# Shaping a nanobody against a Parcubacteria endonuclease

One lysine on a helix of the target, an endonuclease from the Parcubacteria group, sits where the nanobody's CDR2 and CDR3 loops meet. It offers both a charged tip for a salt bridge and a hydrocarbon stem for packing. All structures and outcomes here are computed, and however believable, none has been measured.

Target sequence: MDSIYLLISETGDKTYIGFTNDIRERIKKHKDQHVKSTKYFGKFRCFIIENIDNIREARIREKYWKSCVGRKKLKYLFNHGPIV

Starting nanobody: EVQLVESGGGLVQPGGSLRLSCAASGFTLDYYGLAWFRQAPGKEREGVSGIDTLLEDTYYADSVKGRFTISSDNAKNTVYLQMNSLRPEDTAVYYCARGWLTVNGPPLESDLNYWGKGTLVTVSS

Co-folded model of the target and the binder:
């Protein structure tokens, strides 16, 4: 199972979209500041955007959520919808 | 529908112990921040303890450190608060709440969007 996840800093001004097959191990790396892009996030929220069993579909969804269109949809959903 | 149901409250003498349970339904615990809050009559609601259910990191208010232990049992979809060495000032309604998974700190109260109805704990002779 592959997971696409969103990290949001406490103040909400920094975000990161990640892709992993081991969410616990990957979030642990973020916590330990071993991921350059999020090293200085401090306290952050984590949301699982999708869990996908099909690797081909998972890669398509990763590309979508990392696109400009996908990031805009995430902002809308975070403010108005089902990511809670 | 997301629901949180607290149980295990009651009357206990000072120095006693209680174990509170928060049974969750409508979601699985694995990817959320869970917290216990309490509110005594005439006081503002305050944070007691929080847990990151993914990494199992735990957080405590200074007033309860060493006496209270938060834990989760993902198989039972339940979060617990073990309260030892209870004092009269621990008297309050205790609430379970769920929000975003929070890393490097306790769940933010403003992010807690599902709340139980609470369970009363009274510590008195």
């Amino acid at each position: 199972m592959d997971s696409i996840y969103l990290l949001i800093s406490e103040t909400g001004d920094k975000t990161y979209i990640g892709f992993t097959n081991d969410i616990r191990e990957r979030i642990k790396k973020h916590k330990d500041q071993h991921v350059k892009s999020t090293k200085y996030f401090g306290k952050f929220r984590c949301f699982i955007i999708e869990n996908i069993d099909n690797i081909r579909e998972a890669r398509i969804r990763e590309k979508y959520w990392k696109s400009c269109v996908g990031r805009k949809k995430l902002k809308y959903l975070f403010n108005h919808g089902p990511i809670v | 529908e997301v629901q949180l149901v607290e149980s295990g409250g009651g009357l206990v003498q000072p120095g006693g112990s209680l174990r509170l349970s928060c049974a969750a339904s409508g979601f699985t615990l694995d990817y959320y921040g869970l917290a216990w809050f309490r509110q005594a009559p005439g006081k503002e609601r305050e944070g007691v303890s929080g847990i990151d259910t993914l990494l199992e990191d735990t957080y405590y208010a200074d007033s309860v450190k060493g006496r209270f232990t938060i834990s989760s049992d993902n198989a039972k979809n339940t979060v617990y608060l073990q309260m030892n060495s209870l004092r009269p000032e621990d008297t309050a309604v205790y609430y379970c709440a769920r929000g975003w998974l929070t890393v490097n700190g306790p769940p933010l109260e403003s992010d807690l969007n599902y709340w139980g109805k609470g369970t009363l704990v009274t510590v008195s002779s």

Numbering runs sequentially along each chain, without an antibody scheme. The lysine is the target's K31, distinct from the binder's Y31 in CDR1. CDR2 rests on the helix, while CDR3 forms backbone hydrogen bonds with a strand at the target's F44 and C46. Every edit is made to the binder, and each variant is built from and compared with the best design so far.

## CDR3 beside the target's strand

N104D ranks far lower than the starting design. The asparagine hydrogen-bonds to the backbone of the target's G42, whereas the aspartate variant has no reliable pose. An amide can donate a hydrogen bond and a carboxylate cannot, so the missing donor is a plausible cause.

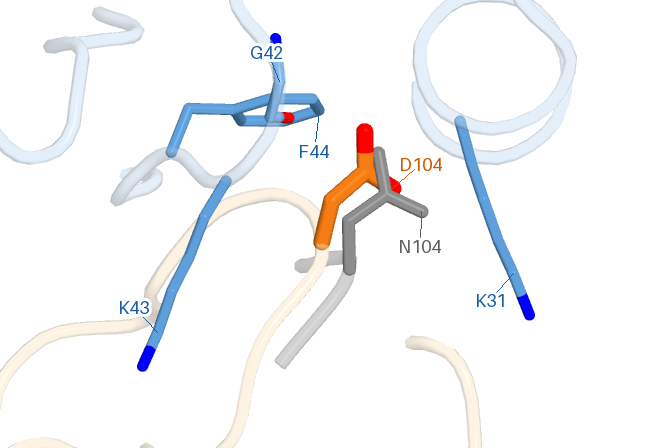
N104D is overlaid on the earlier pose, with the old side chain gray, the new one orange and target residues K31, G42, K43 and F44 blue. Only one of the repeated predictions is pictured each time, with dashes for its possible hydrogen bonds; some don't hold up in repeat predictions, and the text doesn't count them.

Together, N104I and L108Y rank lower. Isoleucine removes the amide that reaches the target's G42, and tyrosine replaces a leucine lying against the target's E10 and K43. The variant cannot be placed with confidence, and neither edit can be blamed alone.

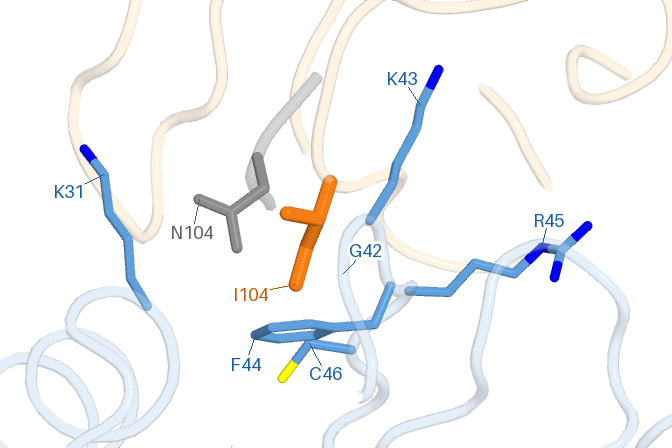
N104I is laid onto the earlier pose near target K31 and G42 through C46.

V103L ranks lower. Valine nestles against the target's K31 and F44 while its backbone hydrogen-bonds to that of F44. With leucine, no dependable pose emerges. The longer side chain may keep the backbones from approaching closely.

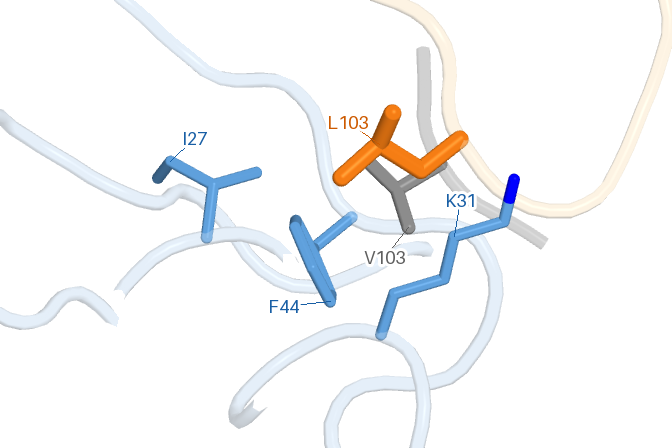
V103L is shown with target I27, K31 and F44.

## Around the rim of the site

With L55F, the ranking is essentially unchanged, so the starting design stays. Leucine touches the target's I27, K28 and K31, and phenylalanine also reaches R24. Elsewhere, the target's I23 trades the binder's L54 for Y31, and the binder's L108 and D111 lose some packing. Gains and losses may cancel.

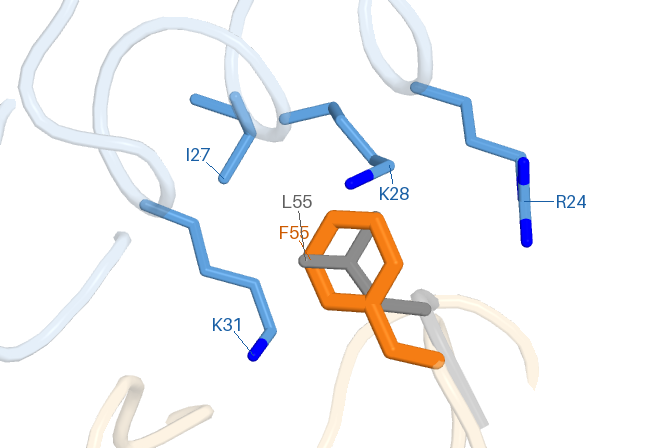
L55F appears beside target R24, I27, K28 and K31.

L108S ranks higher and is carried forward. Leucine lies against the target's E10 and K43, while serine only grazes K43. The binder's D111 gains a salt bridge to that lysine and stops packing against the target's R45. A small polar residue may suit these charged surroundings by leaving room for the ion pair.

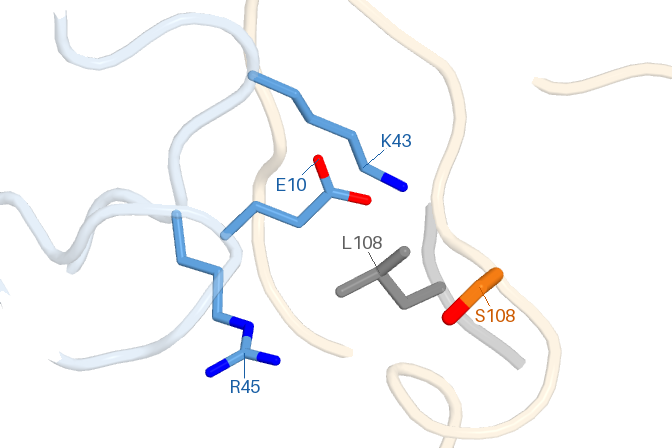
L108S is shown with target E10, K43 and R45.

Y31V ranks about level with the best design so far and is not kept. In that design, tyrosine contacts the target's I23 and I48, whereas valine retains only I48. A smaller, purely nonpolar group apparently serves about as well on this hydrophobic patch.

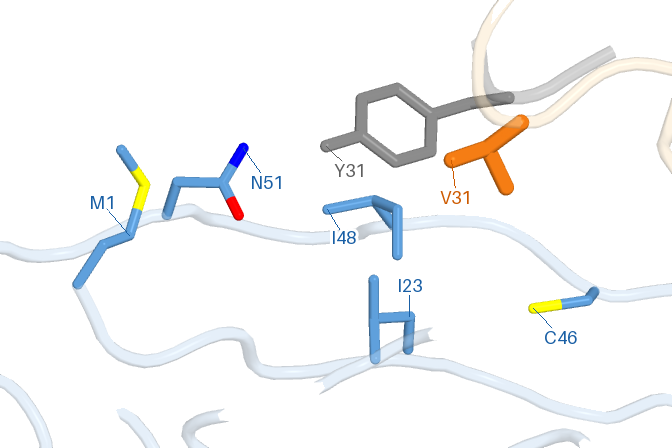
Y31V appears among target M1, I23, C46, I48 and N51.

## The middle of CDR3

The V103W variant ranks far lower. Valine's fit against the target's K31 and F44 gives way to an uncertain placement. Since leucine also ranks lower and the bulkier tryptophan costs more, space here is probably tight.

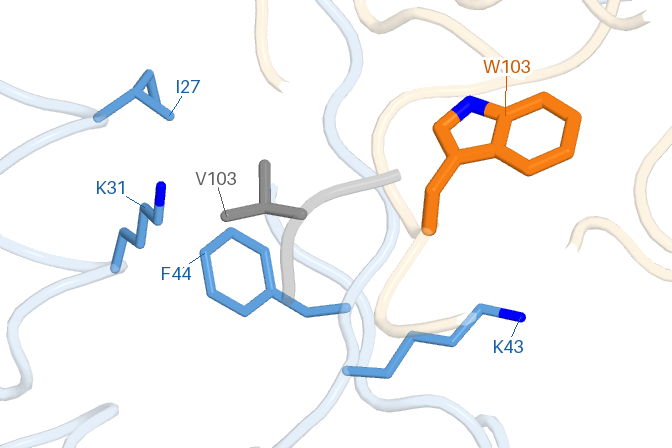
V103W is overlaid on the earlier pose with target I27, K31, K43 and F44.

N104Y ranks far lower too. It replaces the amide bonded to the backbone of the target's G42, and no trustworthy pose results. Tyrosine can donate a hydrogen bond, but only from the far end of a large ring. Alongside aspartate and isoleucine, this suggests a preference for a compact, neutral donor.

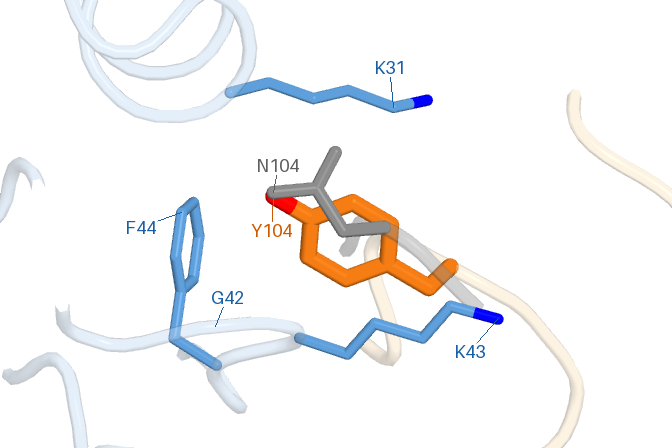
N104Y is shown with target K31, G42, K43 and F44.

## The hydrophobic patch and the charged flank

Combining Y31W with D111R gives a variant that ranks far lower. Beforehand, tyrosine rests on the target's I23 and I48, and aspartate pairs with the target's K43. Afterwards, the pose is too uncertain to read. Arginine could repel the lysine and tryptophan could crowd the patch, but their effects cannot be separated.

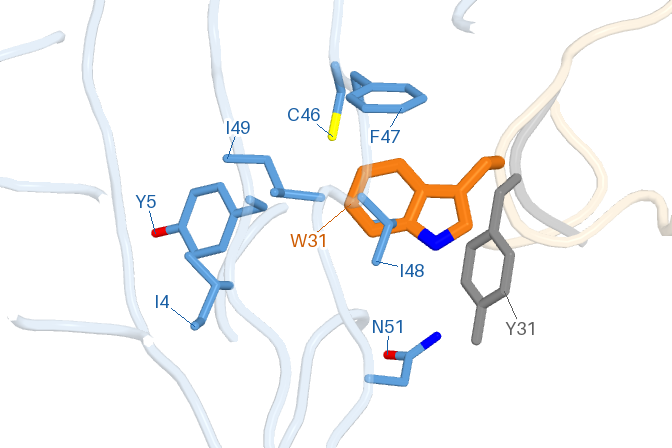
Y31W is laid onto the earlier pose near target I4, Y5, C46 through I49 and N51.

S108V ranks far lower. Serine and valine both only brush the target's K43, but the variant loses the salt bridge between that lysine and the binder's D111. Position 108 thus seems to act indirectly, with a nonpolar side chain disfavoring the neighboring ion pair.

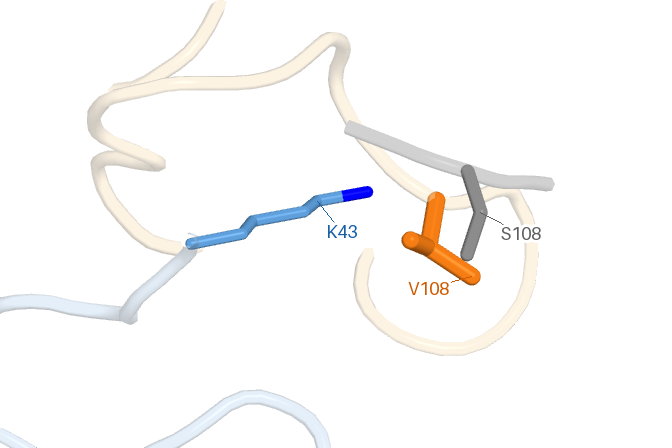
S108V appears beside target K43.

Y31F ranks higher and becomes the best design so far. Phenylalanine keeps tyrosine's contacts with the target's I23 and I48 and adds C46 and F47, although the binder's L54 loses touch with I23. Without a hydroxyl that needs water or a bonding partner, the ring can plausibly settle further into the nonpolar patch.

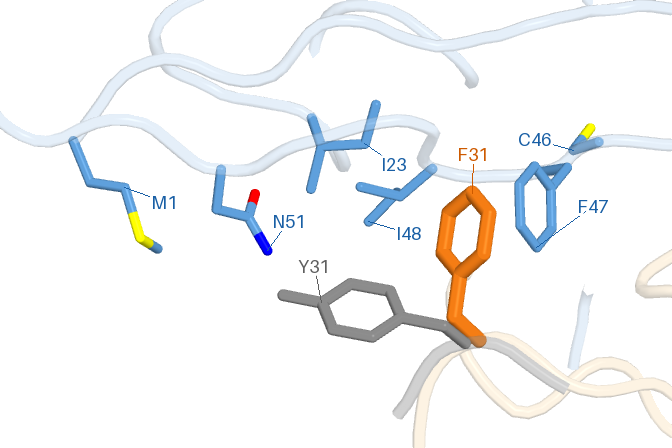
Y31F is shown among target M1, I23, C46, F47, I48 and N51.

## Along the helix and the strand

L54F ranks lower. Like leucine, phenylalanine lies against the target's R24 and I27 and hydrogen-bonds through its backbone to R24, and it also reaches I23. The binder's N104 loses its packing against the target's G42, but the contacts do not clearly explain the drop. Touching more of the target is no guarantee of improvement.

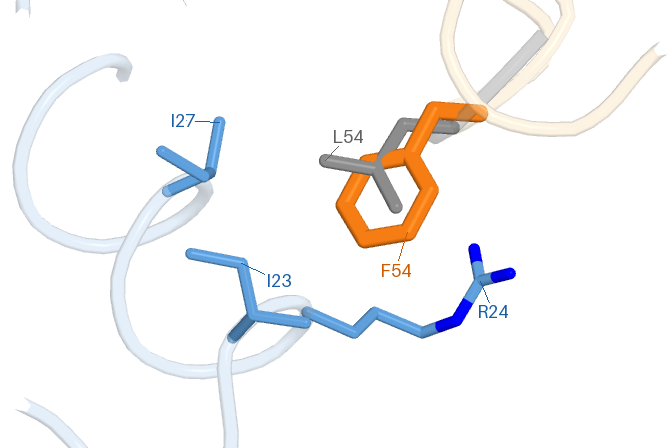
L54F appears with target I23, R24 and I27.

With T102N, the design ranks far lower. Threonine leans on the target's K43, between the binder's L101 and V103, whose backbones pair with the target's strand. The asparagine variant finds no convincing pose. Threonine branches close to the backbone and favors an extended chain, so it may help hold this segment in shape.

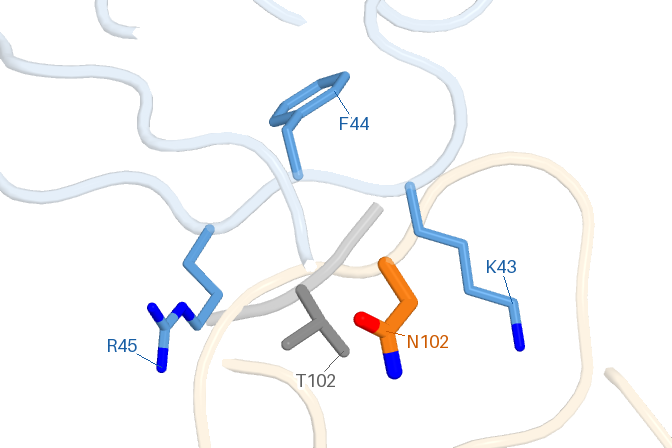
T102N is shown with target K43, F44 and R45.

The pair L55F and S108T ranks higher, and both edits are carried forward. In the preceding design, leucine meets the target's K28 and K31, and phenylalanine extends this to R24 and I27. Threonine, like serine, has a hydroxyl and only skims the target's K43. Meanwhile, the binder's N104 moves its packing and hydrogen bond from the target's G42 to K31, and the binder's L54 loses its backbone bond to R24. L55F alone made little difference in an earlier design, so the gain may come from threonine, the combination or the changed background.

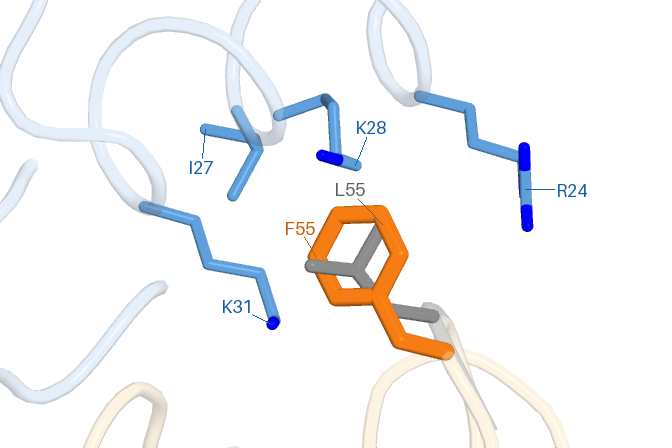
L55F is drawn against target R24, I27, K28 and K31.

## CDR2 and the salt bridges

F55L with D111W ranks lower. Leucine touches the same helix residues as phenylalanine. Tryptophan lies against the target's E10, K43 and R45, but gives up aspartate's salt bridges to K43 and R45. Among other shifts, the binder's N104 returns to the target's G42. Lost charge pairing is a reasonable explanation, though the smaller side chain at 55 may contribute.

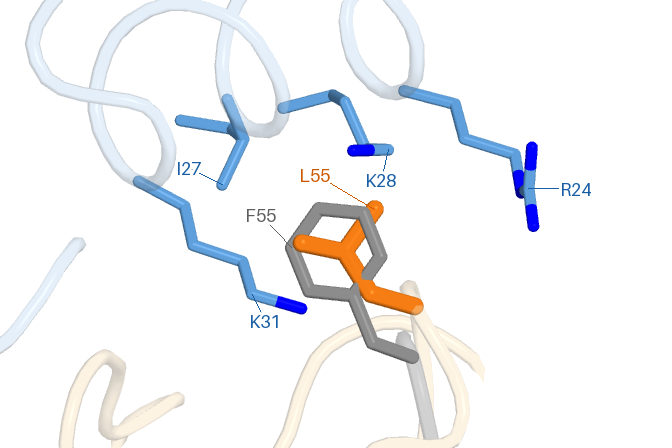
F55L is shown with target R24, I27, K28 and K31.

Made together, D57E and S110I rank far lower. Glutamate preserves aspartate's salt bridge to the target's K31. Serine's backbone hydrogen-bonds to the target's R45, whereas isoleucine makes no lasting contact. Isoleucine may reshape this part of CDR3, but a cost from the longer glutamate cannot be excluded.

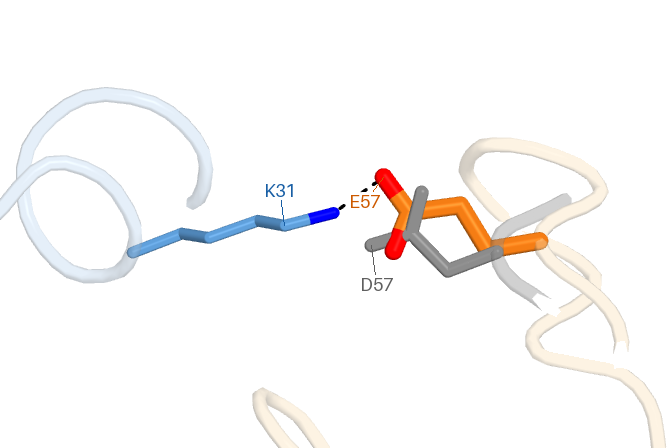
D57E appears beside target K31.

## The interface as a whole

The best design overall carries Y31F, L55F and L108T, the last reached by way of serine. It ranks far higher than the start, and its interface is predicted with moderate confidence.

Final nanobody: EVQLVESGGGLVQPGGSLRLSCAASGFTLDFYGLAWFRQAPGKEREGVSGIDTLFEDTYYADSVKGRFTISSDNAKNTVYLQMNSLRPEDTAVYYCARGWLTVNGPPTESDLNYWGKGTLVTVSS

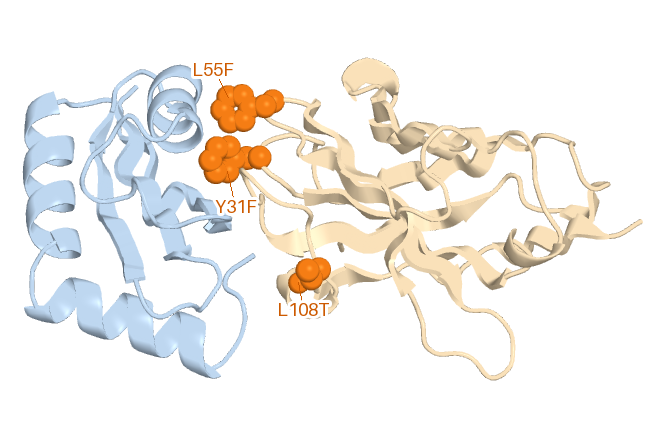
The whole final complex shows the target in pale blue and the binder in pale orange, with side chains that differ from the start as orange spheres.

The predictions favor a binder whose CDR3 pairs with the target's strand through the backbones of L101 and V103. That segment does best with threonine at 102, compact valine at 103 and the neutral amide of asparagine at 104. The binder's W100 lies against a broad surface including the target's I8, F47 and F78, though no variant tests its importance.

On the target's I23 and I48 patch, the favored residue at binder position 31 is phenylalanine, an aromatic ring without a hydroxyl. Along the helix, leucine is preferred at binder position 54, while phenylalanine at 55 comes out ahead only alongside other edits. The target's K31, K43 and R45 are met by the binder's acidic D57 and D111, with a small hydroxyl-bearing residue at 108 and serine retained at 110.

The predictions argue against extra bulk at binder positions 54 and 103, asparagine at 102, a negative charge or large ring at 104, and nonpolar side chains at 108. More tentatively, since the evidence comes from paired edits, they also discourage giving up the acid at 111.